Mutating an antibody Fv against nucleoid-associated protein UT28_C0001G0047

The target, bacterial nucleoid-associated protein UT28_C0001G0047: MLDKAKQLYDLQKKARAIQKELKETEVEAKAANGLVSVVFNGEQHIQEVVIDESLLKPENKRDLEKALQQCIAEAVSRVQALAAEKMKAIAGDLNIPGM

The starting Fv, with heavy (H:) and light (L:) chains each numbered sequentially: VH: EVKLEESGGGLVQPGGSMKLSCAASGFTFMAYAMNWVRQSPEKGLEWVAEISPGVDSPAIYYAESVKERFTILRDDSKSSVYLQMNSLRAEDTGIYYCSREALRIRSEKNRGLDVWGAGTTVTVSS VL: DIQMTQSPTSLSASVGETVTITCRTSENIGKDLTWYQQKQGKSPQVLVYNAATLADGVPSRFSGSGSGTQYSLKINSLQPEDFGTYYCQHYSKGRWTFGGGTKLEIK

Backbone model:
Amino acid sequence: MLDKAKQLYDLQKKARAIQKELKETEVEAKAANGLVSVVFNGEQHIQEVVIDESLLKPENKRDLEKALQQCIAEAVSRVQALAAEKMKAIAGDLNIPGM
Amino acid sequence: EVKLEESGGGLVQPGGSMKLSCAASGFTFMAYAMNWVRQSPEKGLEWVAEISPGVDSPAIYYAESVKERFTILRDDSKSSVYLQMNSLRAEDTGIYYCSREALRIRSEKNRGLDVWGAGTTVTVSS
Amino acid sequence: DIQMTQSPTSLSASVGETVTITCRTSENIGKDLTWYQQKQGKSPQVLVYNAATLADGVPSRFSGSGSGTQYSLKINSLQPEDFGTYYCQHYSKGRWTFGGGTKLEIK
Repeated sequence: MLDKAKQLYDLQKKARAIQKELKETEVEAKAANGLVSVVFNGEQHIQEVVIDESLLKPENKRDLEKALQQCIAEAVSRVQALAAEKMKAIAGDLNIPGM
Repeated sequence: EVKLEESGGGLVQPGGSMKLSCAASGFTFMAYAMNWVRQSPEKGLEWVAEISPGVDSPAIYYAESVKERFTILRDDSKSSVYLQMNSLRAEDTGIYYCSREALRIRSEKNRGLDVWGAGTTVTVSS
Repeated sequence: DIQMTQSPTSLSASVGETVTITCRTSENIGKDLTWYQQKQGKSPQVLVYNAATLADGVPSRFSGSGSGTQYSLKINSLQPEDFGTYYCQHYSKGRWTFGGGTKLEIK
């Protein structure tokens, strides 16, 4: 009983530290030769969208949509990989079955 | 420990080809954009190429001096980045570094290339 | 492309002296500037980013400053391990630009 409560407390403490680290970490994804970028933090919250003014014309609509889709997919994939690796390291360190 | 280890350098004749490799370990490779930077006595540090992570369409950038002759590639399953160099010239001679682009913190601007390998030497000479 | 001009190209100084290295840019870069140190026979390492923020583990005798088109790296109380080559660098829109370098030699 006491050992399980200590394990839960230690896990929560490490998880909170990792969540704070992920919140502060940011990934910038770029597309359209650097003319489009997005920034996500490790909690997958969008922080910034930048679109160069040269792309703000009706004829660029499809290209801009593709660039944004590419940027967002890349940023989400990168931050998900960071979060998964951090949580996997905690589970390994505590050696908790089923985690 | 975070490490980058380059290989594949050597002596090559002008017009020849060479492929450099960089093996990464100790960090979440697929979360980071990777770069090649070269160094010569005449020019110092000179950026060569950048590749972002991405399954279908990674963002790729080249220095104008190497565009259409060099190809940067990455293999996330092997935690590796490569540089295929074709039509080599004397001015391509130098030490080639693999480097990792630092992640941003709290909406700070670019934080540079925070991890570098020891480099691999490429000599283009007849 | 943005041009980055470092001065001096080389510098000799004694242990304990204070030195300043400058980096001038062809246009305003908004403090988006990184300083690297490369010791003899080693690869470069980040010293300062965002013009004035010390990277982790960098001694406080290093300091960066500047804005607009002119930036400086100051090394107080020079130590034997500080000699080597220093580079400034800017990143914009998928392009990494380095200055020409400043070689710091111990007298």

Every structure and binding change here is a computer prediction, not a measurement.

1. Q: H:Met30, in CDR-H1, rests against Ala81 on a target helix. How does H:M30L alter the way the binder is predicted to recognise the target? A: Predicted recognition improves, and this candidate becomes the template. The leucine only grazes the target's Arg78 and Ala81, while the framework residue H:Tyr61 gains a contact with target Lys30. A less flexible hydrophobic side chain may help settle the loop, but its own contacts do not explain the gain.

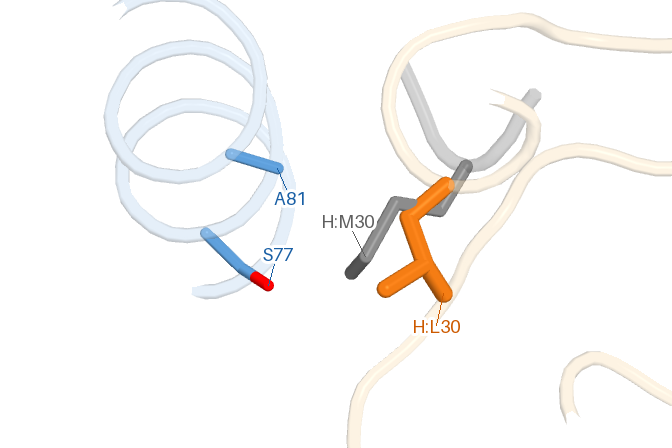
H:M30L beside target Ser77 and Ala81, with the old side chain gray, the new one orange and target residues blue, as in all the close-ups. Only one of the repeated predictions is pictured each time, with dashes for its possible hydrogen bonds; the text follows the consensus of the predictions, so the two can differ.

2. Q: H:Ser52, in CDR-H2, hydrogen-bonds to the target's helical Glu74. Is the H:S52L candidate expected to bind more tightly or more loosely than the template? A: Far more loosely, by the prediction, so the serine stays. The candidate cannot be placed on the target with confidence, leaving no new contacts to read. Leucine has no hydroxyl to offer Glu74, and it probably crowds a spot suited to something small and polar.

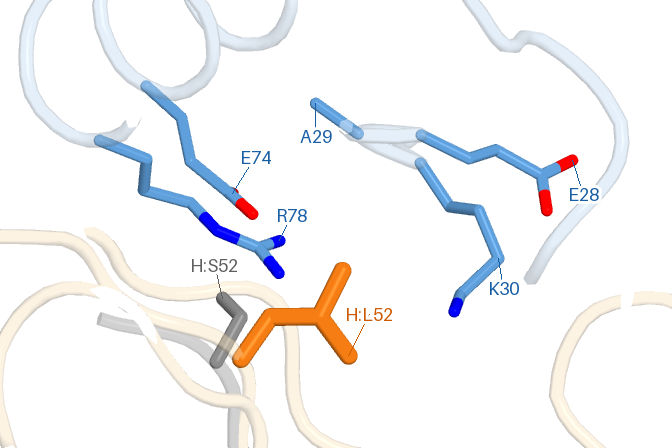
H:S52L laid onto the earlier design's pose, with target Glu28, Ala29, Lys30, Glu74 and Arg78.

3. Q: L:Tyr91, in CDR-L3, lies against Lys30 on a target strand and hydrogen-bonds to it. In predicted binding, is L:Y91F an improvement or a regression? A: A regression, and the template is unchanged. Phenylalanine keeps the packing but cannot make the hydrogen bond. Elsewhere, H:Ser52 loses its bond to Glu74 and H:Tyr61 leaves Lys30, although H:Thr28 gains a hydrogen bond to target Glu85. A wholly nonpolar ring seems a poorer neighbour for the lysine's charged tip.

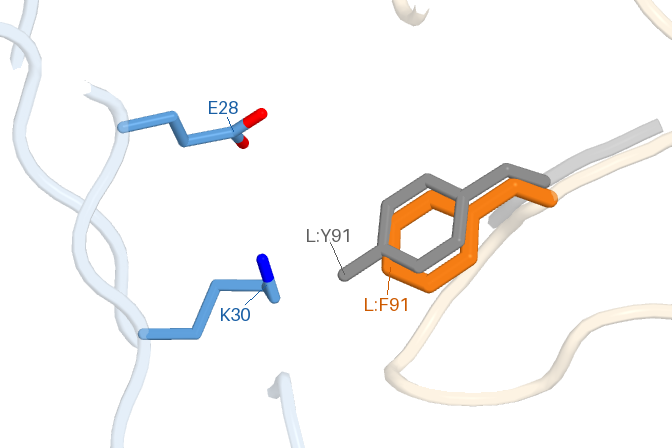
L:Y91F with target Glu28 and Lys30.

4. Q: H:Arg104, in CDR-H3, pairs its backbone with the target's strand residue Glu26, packs against Glu26 and Val39, and forms salt bridges with Glu26, Glu28 and Glu48. What does H:R104L do to predicted recognition? A: Recognition improves in the model, and the leucine is carried forward. It keeps the backbone pairing and the packing on Glu26, giving up the rest. Meanwhile, salt bridges appear from H:Arg106 to target Glu24 and from H:Arg111 to Glu28. The likely lesson is that this loop has positive charge to spare: neighbours can serve the acidic patch while leucine covers the nonpolar stem of Glu26.

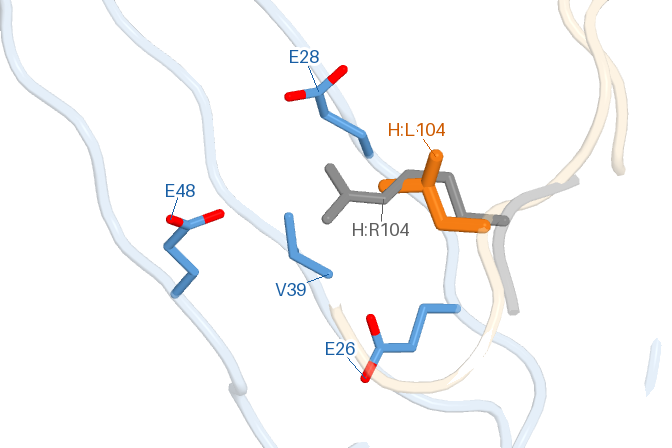
H:R104L with target Glu26, Glu28, Val39 and Glu48.

5. Q: H:Arg111, further along CDR-H3, now has that salt bridge to target Glu28. Does H:R111H tighten or loosen predicted binding? A: Neither; the candidate is expected to bind about as well, and the template keeps its arginine. Histidine hydrogen-bonds to Glu28, and H:Leu104 picks up packing on the same glutamate. A polar partner appears to be enough here, even without a full positive charge.

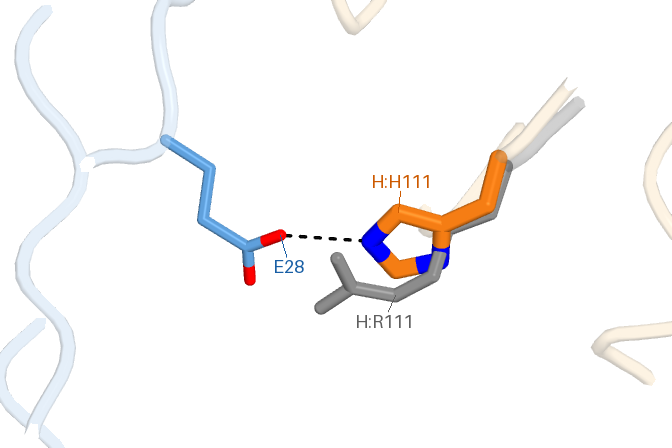
H:R111H with target Glu28.

6. Q: H:Leu30 makes only glancing contact with the target's Arg78 and Ala81. Is H:L30V a step forward or back for predicted binding? A: A large step back, so leucine remains. Valine brushes the same residues, but H:Tyr61 loses its contact with target Lys30 and H:Arg106 its salt bridge to Glu24. The local contacts do not account for so large a drop. Valine branches right next to the backbone, unlike leucine or methionine, and may disturb the shape of CDR-H1.

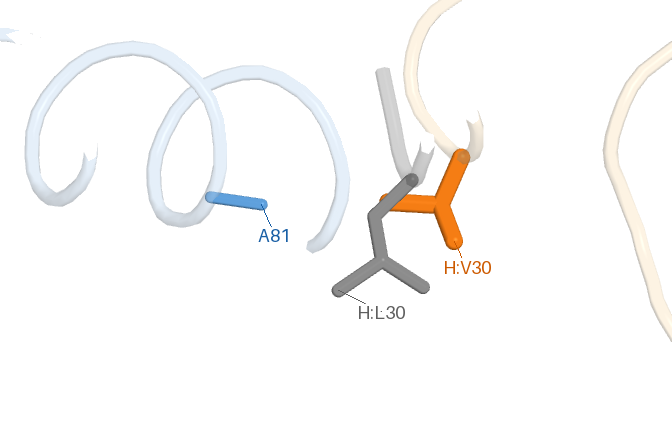
H:L30V with target Ala81.

7. Q: H:Ala31, in CDR-H1, sits against the target's Leu82, and its backbone hydrogen-bonds to Arg78 on the same helix. How does H:A31Y change recognition in the model? A: Predicted recognition worsens sharply, and the mutation is dropped. No reliable bound arrangement emerges. With the backbone this close to the helix, there is probably room for a methyl group but not for an aromatic ring.

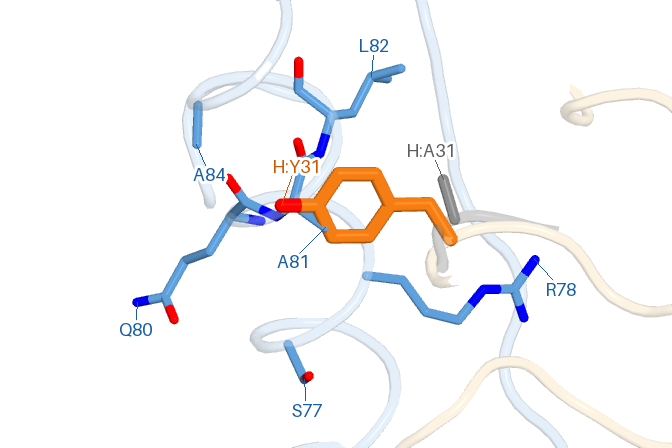
H:A31Y laid onto the earlier design's pose, with target Ser77, Arg78, Gln80, Ala81, Leu82 and Ala84.

8. Q: H:Ala59, in CDR-H2, only just reaches the target's Lys30 and Glu74. Should we expect H:A59Y to bind more tightly or more loosely than the template? A: More tightly, the model predicts, and this is the new template. The tyrosine packs against target Lys30, Ala31, Asn33 and Gly34, where a strand runs into a loop, and hydrogen-bonds to the Gly34 backbone. H:Leu104 adds packing on Glu28, while the H:Tyr61 contact with Lys30 and the H:Arg106 salt bridge to Glu24 disappear. The ring seems to fill space that alanine leaves empty, with its hydroxyl anchoring the far end.

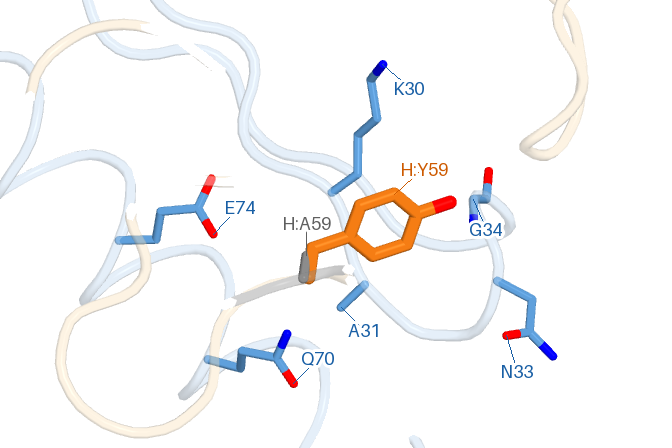
H:A59Y with target Lys30, Ala31, Asn33, Gly34, Gln70 and Glu74.

9. Q: H:Ala31 still packs against target Leu82, with its backbone bonded to Arg78. For predicted binding, is H:A31Q an improvement or a regression? A: A severe regression, so alanine stays. As with tyrosine, the model finds no convincing way to seat the binder. Glutamine is flexible and polar where tyrosine is rigid and aromatic, so their shared outcome points to size as the problem.

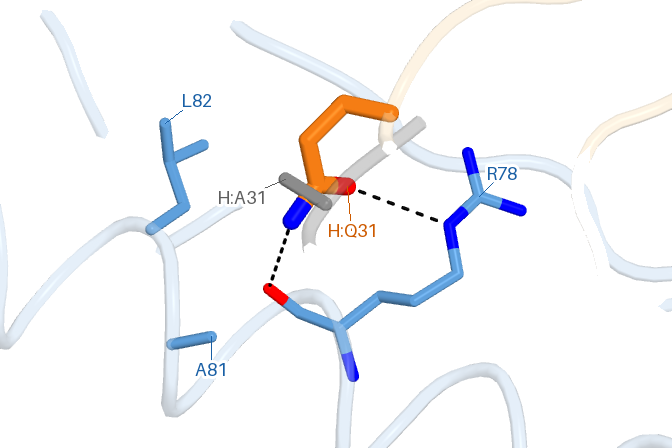
H:A31Q with target Arg78, Ala81 and Leu82.

10. Q: L:Gly94, in CDR-L3, skims the target's loop residues Asn33 and Gly34. How does L:G94Y affect predicted recognition? A: Recognition worsens in the model, and glycine is retained. The new ring packs against Asn33, but H:Tyr59 loses both its packing on Gly34 and its hydrogen bond there. A like-charge approach between H:Glu101 and target Glu28 also goes away, evidently without making up the difference. The two tyrosines probably compete for the same small loop, so the added contact costs a better one.

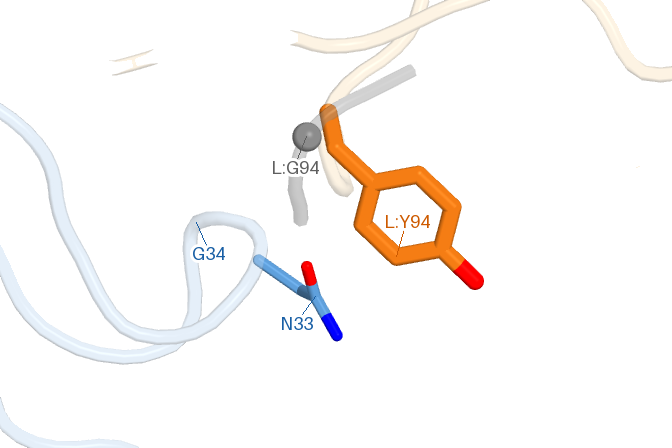
L:G94Y with target Asn33 and Gly34.

11. Q: H:Tyr32, in CDR-H1, has only a faint contact with target Arg78. Is H:Y32F predicted to hold the target more tightly or more loosely? A: Neither; predicted binding is about the same, and the template stands. Phenylalanine touches Arg78 just as lightly, which suggests the hydroxyl contributes little.

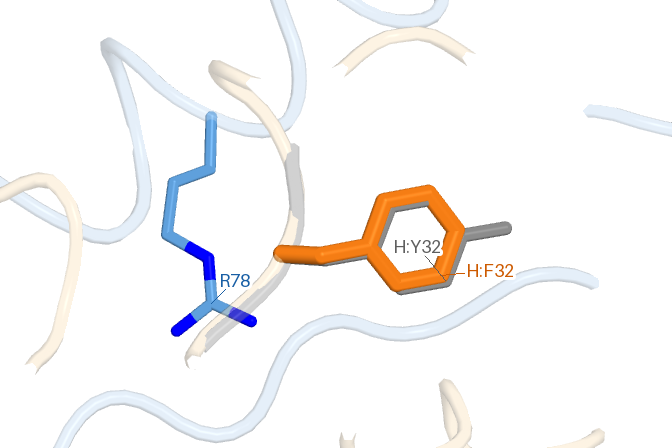
H:Y32F with target Arg78.

12. Q: In the current template, L:Tyr91 packs against target Lys30 but no longer hydrogen-bonds to it. Is L:Y91W a gain or a loss in predicted binding? A: Neither; it performs on par, and tyrosine is kept. Tryptophan packs against Lys30 too, so a larger ring seems to fit. Like tyrosine and unlike phenylalanine, it carries a polar group, which may help beside a lysine. That is tentative, since tryptophan shows no hydrogen bond to the target and phenylalanine is tested on an earlier template.

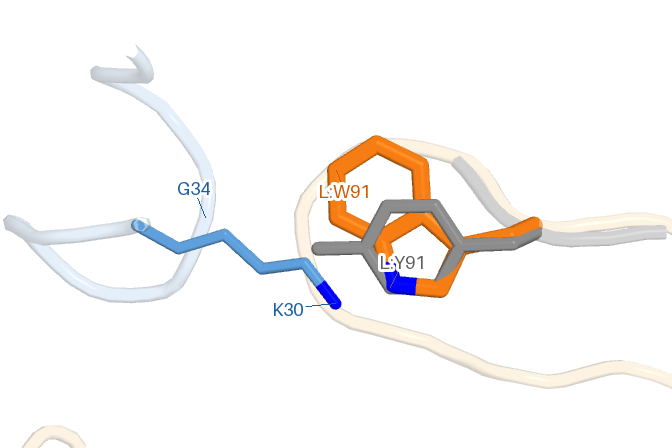
L:Y91W with target Lys30 and Gly34.

13. Q: H:Lys109, in CDR-H3, forms a salt bridge with Glu48 on a target strand. How does H:K109H alter predicted recognition? A: Recognition is essentially unchanged in the model, so the lysine stays. Histidine hydrogen-bonds to Glu48 instead. As at H:111, the glutamate seems about equally well served by a hydrogen bond or a salt bridge.

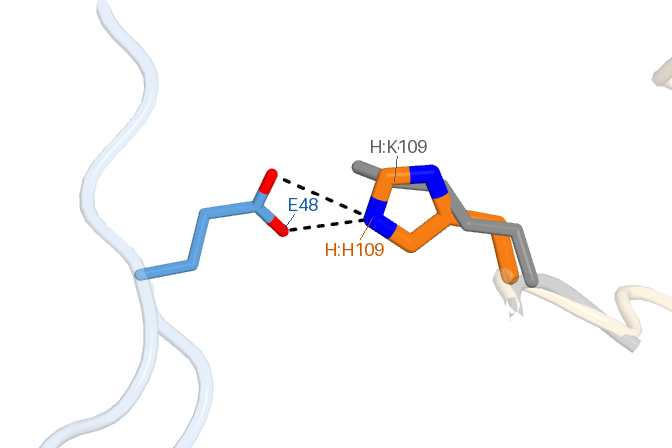
H:K109H with target Glu48.

14. Q: H:Tyr32 remains at the edge of the interface, just brushing target Arg78. Is H:Y32R expected to bind more tightly or more loosely than the template? A: Much more loosely, according to the prediction, and it is not kept. The model cannot settle on a trustworthy complex. A positive charge near Arg78 may be repelled, or the ring, which phenylalanine preserves, may be needed to support the binder's own loops.

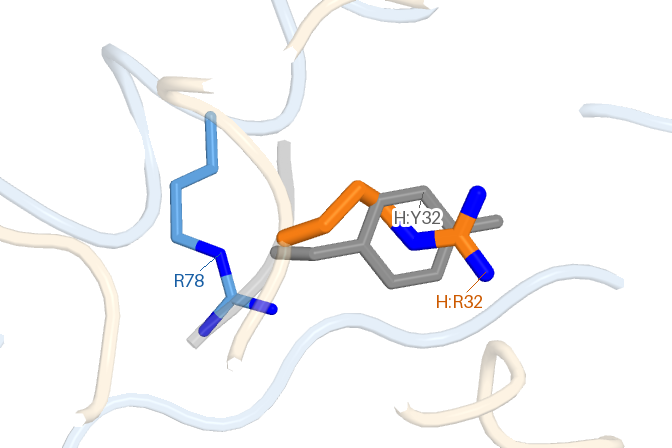
H:Y32R with target Arg78.

15. Q: H:Tyr59 covers target Lys30, Ala31, Asn33 and Gly34 and hydrogen-bonds to the Gly34 backbone. In predicted binding, is H:Y59L an improvement or a regression? A: A large regression, so the tyrosine holds its place. Leucine still packs against Lys30 and Ala31, but loses Asn33, Gly34 and the hydrogen bond. Like alanine, it appears too short to reach the loop. This swap removes the ring and the hydroxyl together, so it cannot tell us which matters more.

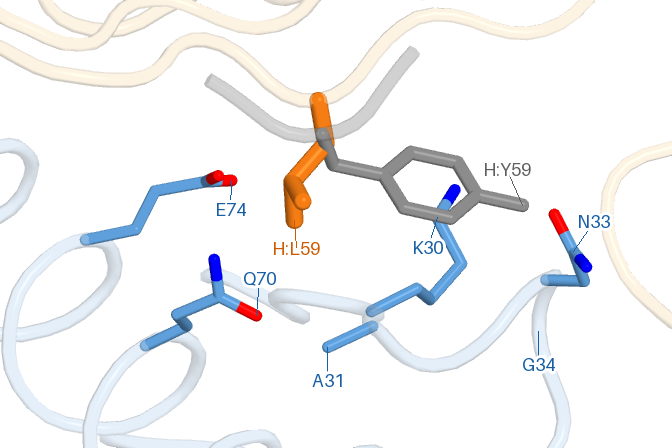
H:Y59L with target Lys30, Ala31, Asn33, Gly34, Gln70 and Glu74.

The best design overall is candidate 8, which carries H:M30L, H:R104L and H:A59Y. Its modelled interface is confident, and it is predicted to bind far better than the starting Fv.

Its sequence: VH: EVKLEESGGGLVQPGGSMKLSCAASGFTFLAYAMNWVRQSPEKGLEWVAEISPGVDSPYIYYAESVKERFTILRDDSKSSVYLQMNSLRAEDTGIYYCSREALLIRSEKNRGLDVWGAGTTVTVSS VL: DIQMTQSPTSLSASVGETVTITCRTSENIGKDLTWYQQKQGKSPQVLVYNAATLADGVPSRFSGSGSGTQYSLKINSLQPEDFGTYYCQHYSKGRWTFGGGTKLEIK

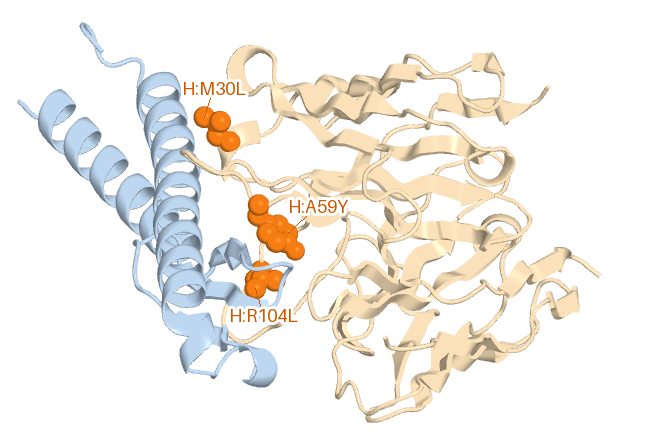
The final complex, with the target pale blue, the binder pale orange and the side chains that differ from the start as orange spheres.

So what does this target want from a binder? Along its helix from Gln70 to Glu85, the predictions favor a close fit with small side chains: alanine at H:31 against Arg78 and Leu82, and serine at H:52 to hydrogen-bond with Glu74. Nearby, they prefer leucine at H:30 and an aromatic ring at H:32, even though both hardly touch the target.

Around target Lys30 and the Asn33–Gly34 loop, they favor tyrosine at H:59, tyrosine or tryptophan at L:91, and glycine at L:94 to leave room. H:Glu50 and H:Glu101 form salt bridges with Lys30, and L:Lys93 with target Asp52, though no candidate tests them.

Along the acidic stretch from Glu24 to Glu28, CDR-H3 pairs backbone to backbone through H:104 and H:Arg106. The predictions favor leucine over arginine at H:104, with polar partners for Glu48 and Glu28 at H:109 and H:111, where histidine at either one does about as well as the charged residue.

They argue against bulk at H:31, H:52 or L:94, valine at H:30, arginine at H:32, phenylalanine at L:91, and a shorter aliphatic side chain at H:59.